Scientist: The target is a bacterial DUF2835 domain-containing protein, or possibly one domain of it: MELYFKLTLSYQDFLPYYQGLADKVEVRESQGRILWINGRHFRRFLTENGIHGQFKLVLDDKGQFVSLERL

The starting binder is a nanobody: QVQLQESGGGLVQAGDSLRLSCAASGRISSNNAMGWFRQAPGKEREFVAASAKSSYLRDSVKGRFTISRNNAKNTVYLQMNSLKPEDTAVYYCVAADNPDVLFLYREAFYAYWGQGTQVTVSS

This is the structural model for those sequences.
Amino acid sequence: MELYFKLTLSYQDFLPYYQGLADKVEVRESQGRILWINGRHFRRFLTENGIHGQFKLVLDDKGQFVSLERL
Amino acid sequence: QVQLQESGGGLVQAGDSLRLSCAASGRISSNNAMGWFRQAPGKEREFVAASAKSSYLRDSVKGRFTISRNNAKNTVYLQMNSLKPEDTAVYYCVAADNPDVLFLYREAFYAYWGQGTQVTVSS
């Protein structure tokens, strides 16, 4: 299952997820559905300007995380 | 390891109100979603509402239903106002078990399910 969403978080807003103090990031995907995604999957996209971009999330048939890519 | 028990169902007339309650027997973190699905006879189970960081309701019940949560009691409530015959269903309480990804409206992402409580709305 492939899901598409935009995410914009400042560096300060993302810092708690990077530090492990926060858990889930809430996103609205392209069809309007609400997802909670563990913030750990966004760490590798963090820059001095925070997290910005369009993303593709891939889940397997059981709804388990497969991959997260910035488009 | 978590058991959910619904209460508050019953037979009412169109336009009436009911309040459903669901108590969890184990501790559920306030960061985990709790909510309600329903299944009418001969139909697929469908999302009704979830209490997560905010409240989420299916479009057909917005303005009529509200969901609330008492974290101290591990209890979620569904206030159902202006009930219609099409609201007739078995209502199931659900809770997530901290999945890595959660779709709030999809039943497959909820680990814990109650036995269900019947709500019947006569015209």

With each chain numbered sequentially, how does it sit?

Colleague: Mostly through its CDR3 loop. The backbone of the binder's D100 and L102 hydrogen-bonds to the target's N38 and W36, while V101 and F103 rest on hydrophobic side chains. CDR2 meets the target's K24, E26, I34 and W36. All structures and binding effects here are predictions from modelled interfaces, not measurements.

Scientist: Take that design as the reference, until another beats it. Do the binder replacements Y56R, V101G and Y105V together damage binding?

Colleague: They do; predicted binding suffers, and no reliable pose emerges. Glycine lacks the side chain with which V101 touches the target's I37, L59 and F65. The aromatic rings beside its I34 and R33 also go, so the blame can't be assigned.

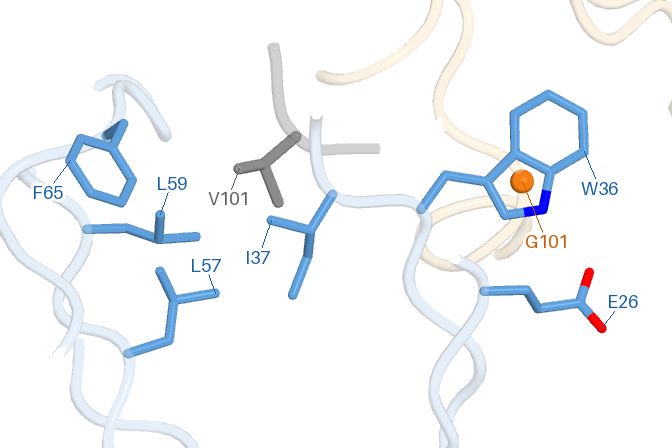
V101G overlaid on the earlier pose near the target's I37, L59 and F65, with the old side chain gray, the new orange and the target blue. These views use one predicted model apiece and draw its polar contacts as dashes; the text goes by what most predictions agree on, which may be fewer bonds.

Scientist: Which way does affinity move with Y56N, N98Q, F103L and F109V?

Colleague: Downward, in the prediction, with the pose uncertain. Smaller side chains may cover less of the target's M1, L3, L35 and G63, and the hydrogen bonds to its E26 and K24 may be disturbed.

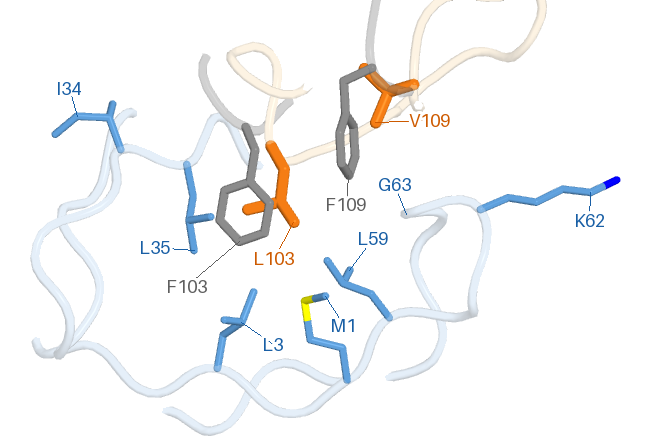
F103L and F109V with the target's M1, L3, L35 and G63.

Scientist: Is it correct that N98K outperforms the reference?

Colleague: Incorrect; it is predicted to underperform badly, without a dependable pose. The binder's N98 hydrogen-bonds to the target's K24. Lysine plausibly spoils that fit and brings like charges together.

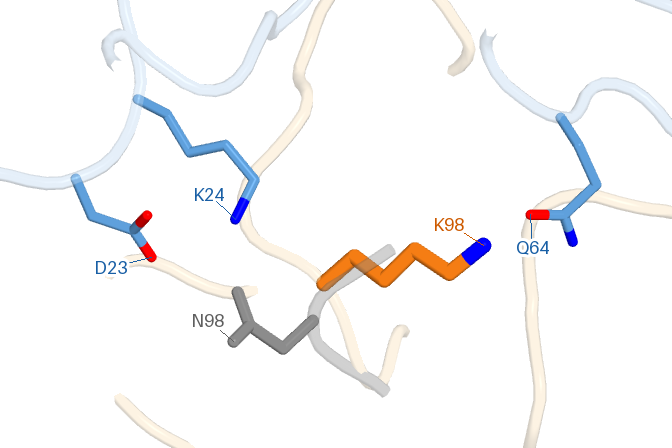
N98K overlaid on the earlier pose near the target's K24.

Scientist: Assess whether Y56F, N98T and L104I damage binding.

Colleague: They do, severely, in the model. Phenylalanine lacks the hydroxyl that bonds to the target's E26, threonine may not reach its K24, and isoleucine changes the shape beside its I34. With the pose unresolved, these remain guesses.

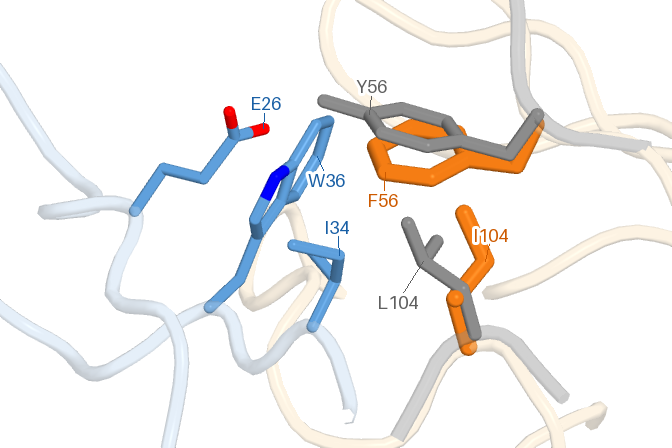
Y56F and L104I overlaid on the earlier pose near the target's E26 and I34.

Scientist: Where does affinity go with N31G, D100L and Y105L?

Colleague: Predicted affinity falls steeply, and no placement is trustworthy. The binder's N31 only grazes the target, but D100 forms a salt bridge with the target's R40 and a hydrogen bond with H41. Leucine's side chain can do neither, making it a suspect.

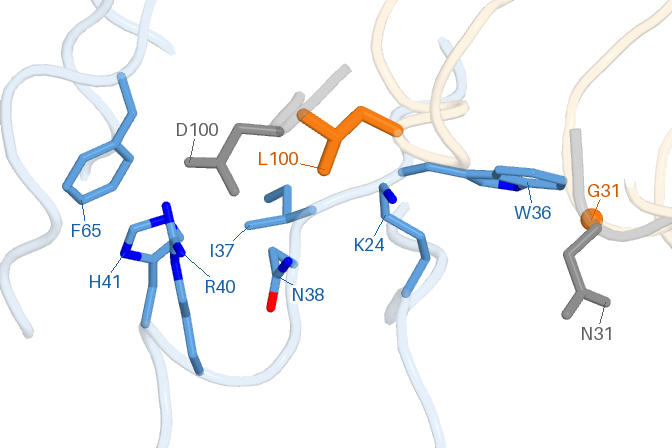
D100L and N31G overlaid on the earlier pose near the target's W36, R40 and H41.

Scientist: Does a design with Y56R, P99S, L102N and Y105R beat the reference?

Colleague: No; it is predicted to be far weaker, with no settled pose. Polar asparagine replaces leucine against the target's W36, arginine replaces tyrosine beside its positive R33, and losing proline may loosen the loop. Any could contribute.

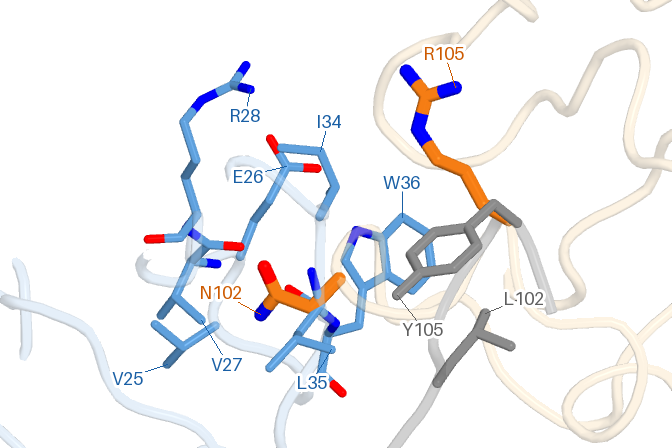
L102N and Y105R overlaid on the earlier pose near the target's I34 and W36.

Scientist: Does V101A harm binding?

Colleague: It does; computed binding drops sharply and the pose becomes uncertain. This lone replacement suggests that a methyl group is too small for the hydrophobic patch formed by the target's I37, L59 and F65.

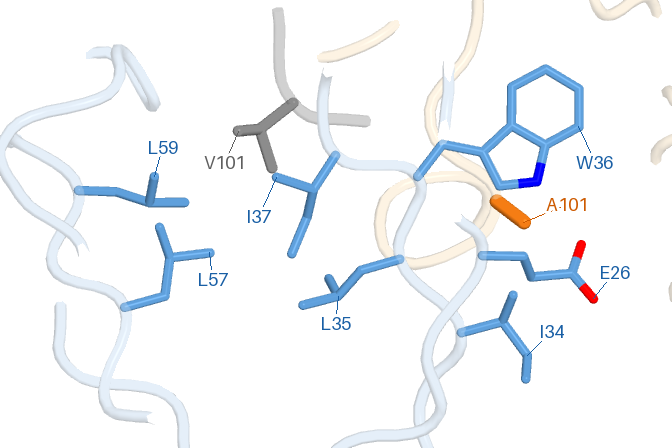
V101A overlaid on the earlier pose near the target's I37 and L59.

Scientist: Which direction does affinity take with N32I?

Colleague: It stays about level in the prediction. Either side chain only brushes the target's W36. Elsewhere, the binder's F103 reaches the target's L59, while its R106 nears the like-charged R33. The starting design remains the reference.

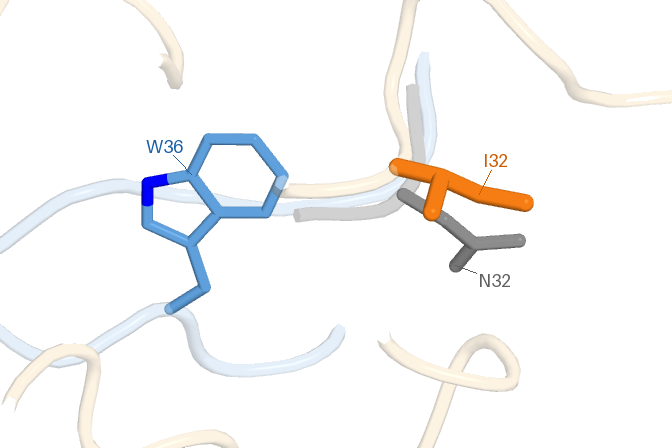
N32I beside the target's W36.

Scientist: Would N98Y, V101F, L102M and F103V outperform it?

Colleague: No; they underperform in the model, which finds no convincing pose. Phenylalanine may crowd the target's I37 and F65, while valine may fall short of its M1 and L3. The effects can't be separated.

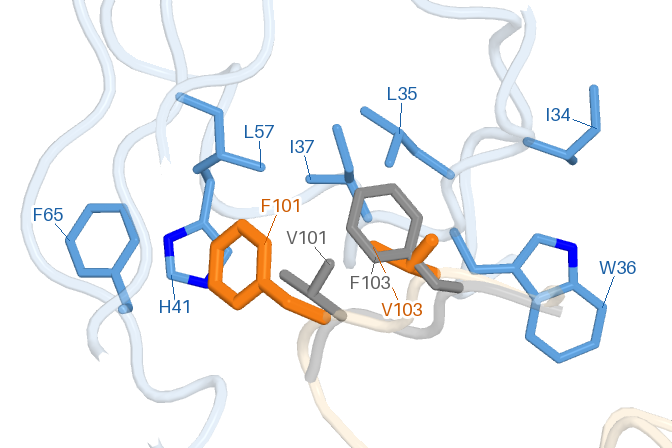
V101F and F103V with the target's L35, I37 and F65.

Scientist: Assess whether D100P damages binding.

Colleague: It does; predicted binding suffers heavily, leaving the pose in doubt. Proline has no charge for the target's R40 and no backbone NH to donate, so it probably also upsets the pairing with the target's N38.

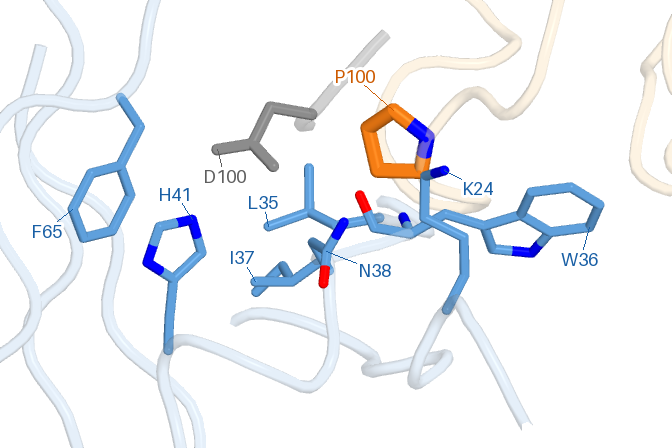
D100P overlaid on the earlier pose near the target's N38 and H41.

Scientist: Which way does affinity move with L102V?

Colleague: Upward, by prediction, so this becomes the reference. Valine keeps the backbone bond and side-chain contact with the target's W36 and also touches K24. The binder's D100 trades the target's H41 for closer contact with N38. Branching near the backbone favors an extended strand, which may suit this pairing.

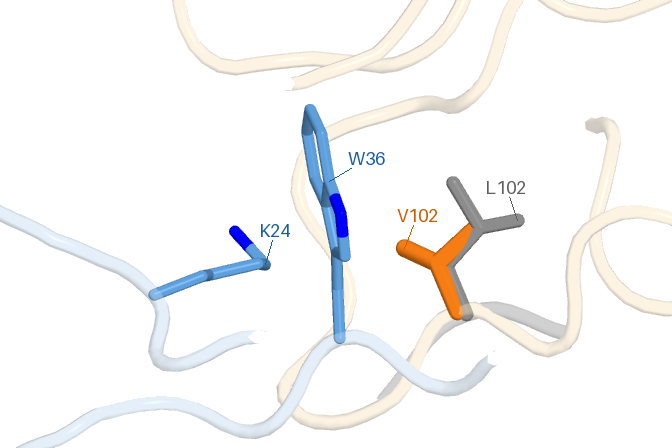
L102V with the target's K24 and W36.

Scientist: Is it correct that adding N31F, A52L and Y56H outperforms that reference?

Colleague: Correct; predicted binding improves, and all are carried forward. The pose shifts: the binder's F31 lies against the target's D23, and L52 extends from W36 to D23 and K24. The binder's A33 and A50 also meet W36. H56 keeps the target's I34 but loses E26, and N98 loses its bond to K24. Broader coverage may outweigh those losses.

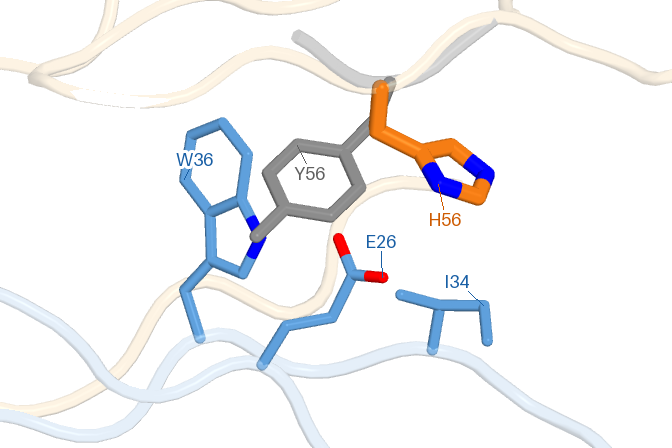
Y56H near the target's E26, I34 and W36, with the old binder overlaid on the new pose.

Scientist: Do S51Y, L52A, F103I and F109S damage binding?

Colleague: They don't; modelled binding improves, giving a new reference. The binder's I103 keeps the target's R33 and L35 but gives up M1 and L3. A52 retains just W36, Y51 hardly touches it, and S109 leaves G63. The binder's H56 gains W36 and its R106 moves away from the target's R33, possibly easing repulsion, but the contacts don't fully explain the gain.

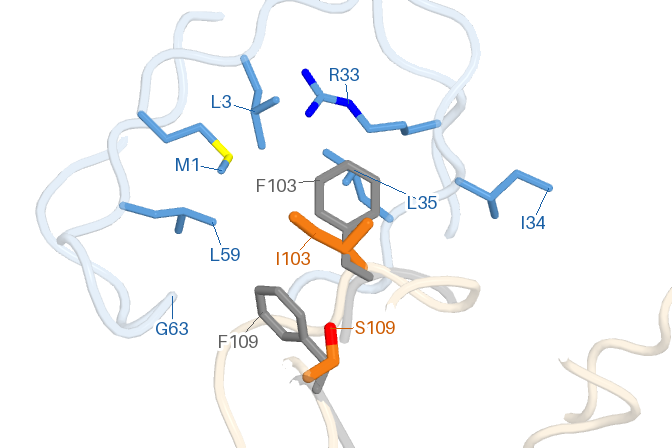
F103I and F109S with the target's M1, L3, R33, L35 and G63.

Scientist: Where does affinity go with A50I?

Colleague: Down, in the prediction. The binder's A50 sits against the target's W36, whereas isoleucine makes no lasting contact. The binder's F31 and K53 lose hydrogen bonds to the target's K24 and G20, though K53 finds Y17 and W36. The extra bulk may rearrange the loops.

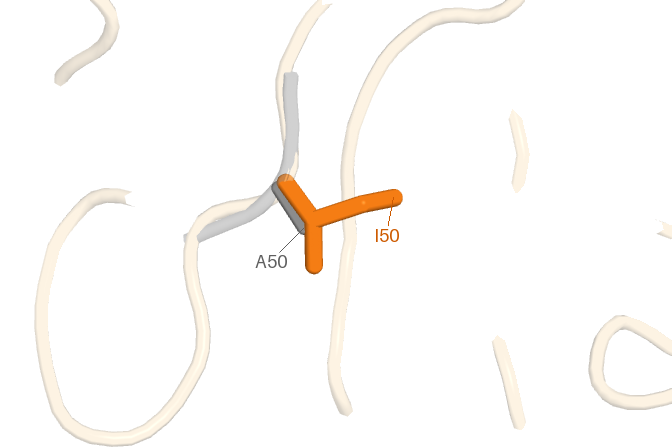
A50I, with the old binder overlaid on the new pose and no target residue close enough to draw.

Scientist: Does restoring leucine with A52L beat the reference?

Colleague: No; predicted performance is on par, so alanine stays. Leucine keeps the target's W36 and adds contact and a backbone bond with K24, but the binder's F31 and P99 lose their bonds there, and K53 its bond to G20. The changes seem to cancel.

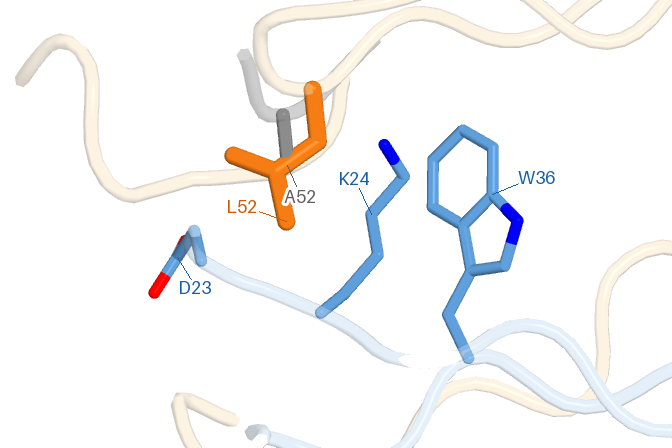
A52L with the target's D23, K24 and W36.

Scientist: Assess whether H56Y, N98M, V102A and L104M damage binding.

Colleague: They do; predicted binding is much weaker. In this reference, the binder's H56 bonds to the target's E26 and touches I34 and W36; tyrosine loses W36. M98 leaves the target's Q64, while A102 and M104 keep their backbone bonds. The binder's K53 also lets go of G20 and D23. No single cause stands out.

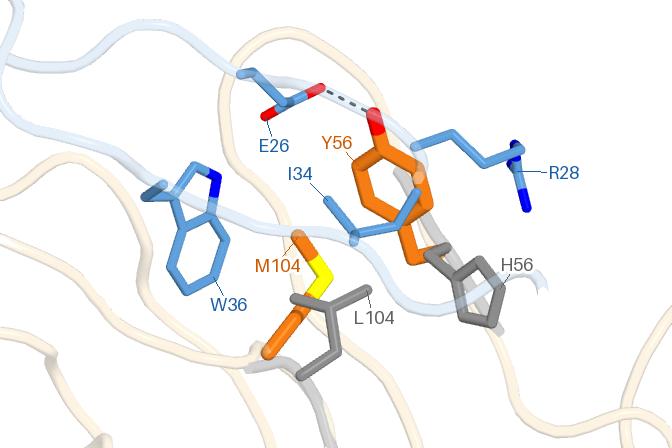
H56Y and L104M near the target's E26, I34 and W36, with the old binder overlaid on the new pose.

Scientist: Which direction does affinity move with S54N, P99S and L104A?

Colleague: Sharply downward, as computed. The binder's N54 remains peripheral, and S99 loses proline's backbone bond to the target's N38. A104 still meets the target's I34 and W36, but presumably covers less of them. The binder's F31 and K53 lose their hydrogen bonds too.

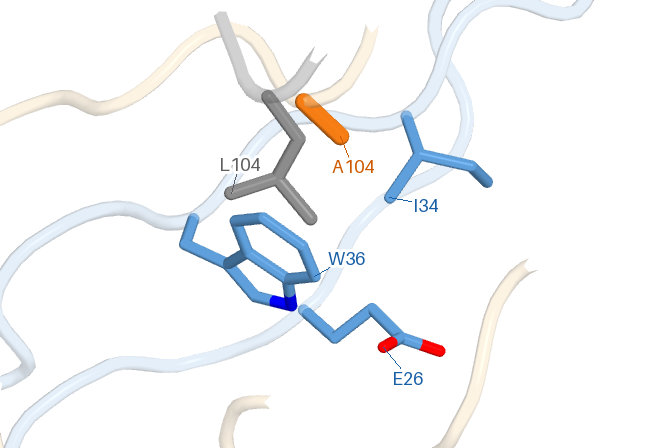
L104A with the target's I34 and W36.

Scientist: Is it correct that N98T, P99Y and V101I outperform the reference?

Colleague: Incorrect; they are predicted to underperform. The binder's I101 adds the target's I37 to L57, L59 and F65, but T98 leaves Q64 and Y99 loses the N38 bond. Proline's rigidity may matter, and isoleucine can't be judged separately.

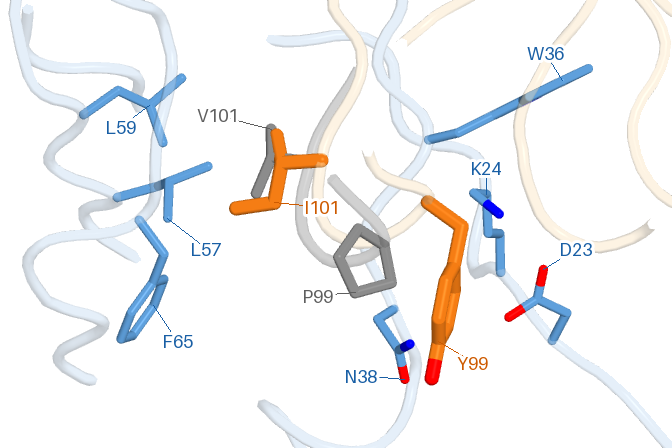
V101I and P99Y with the target's K24, N38, L57, L59 and F65.

Scientist: Do F31L, Y51F, V101A and L104E harm binding?

Colleague: They do, greatly, in the prediction. The pose shifts, the binder's L31 loses the target's D23 and K24, and F51 makes no stable contact. A101 only skims the hydrophobic patch, echoing V101A alone. E104 keeps its contacts but places a charge against the target's nonpolar I34 and W36, probably at a cost.

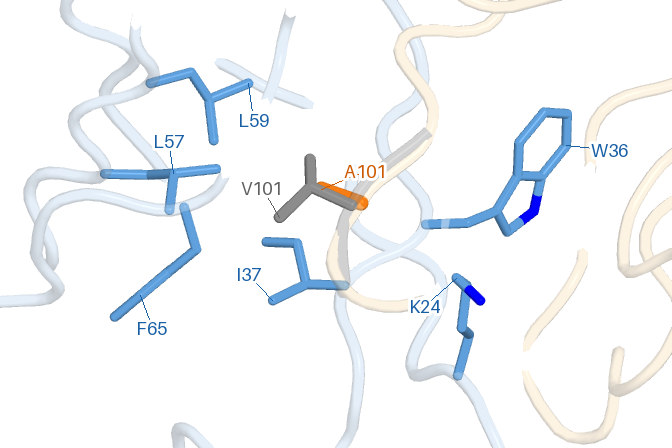
V101A with the target's I37, L57, L59 and F65.

Scientist: Which design is best overall?

Colleague: The one carrying N31F, S51Y, Y56H, L102V, F103I and F109S. It has a confidently modelled interface and is predicted to bind far better than the start: QVQLQESGGGLVQAGDSLRLSCAASGRISSFNAMGWFRQAPGKEREFVAAYAKSSHLRDSVKGRFTISRNNAKNTVYLQMNSLKPEDTAVYYCVAADNPDVVILYREASYAYWGQGTQVTVSS

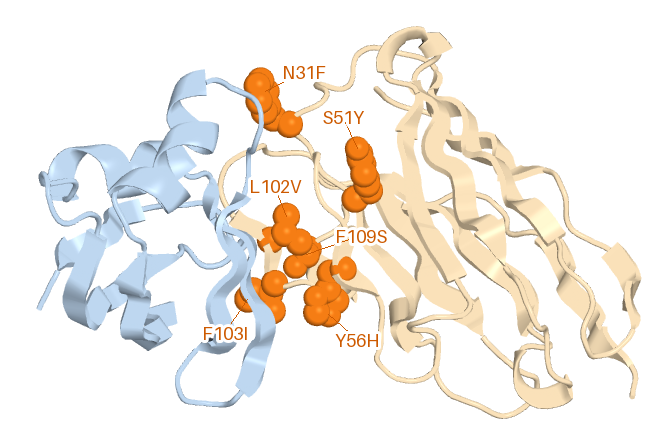
The final complex, with the target pale blue, the binder pale orange and side chains differing from the start as orange spheres.

Scientist: What does this target want from a binder?

Colleague: The predictions favor a CDR3 whose backbone at 100, 102 and 104 pairs with the target's N38, W36 and I34. They favor aspartate at 100 for the target's R40 and H41, a medium hydrophobic side chain at 101 for its L57, L59 and F65, and valine over leucine at 102. Small alanine at 50 suits the target's W36, while 52 accepts alanine or leucine.

The binder's F31, H56, P99, I103 and L104 also belong to the favored interface, though none is tested alone. The predictions argue against lysine at 98, proline at 100, alanine at 101 and isoleucine at 50.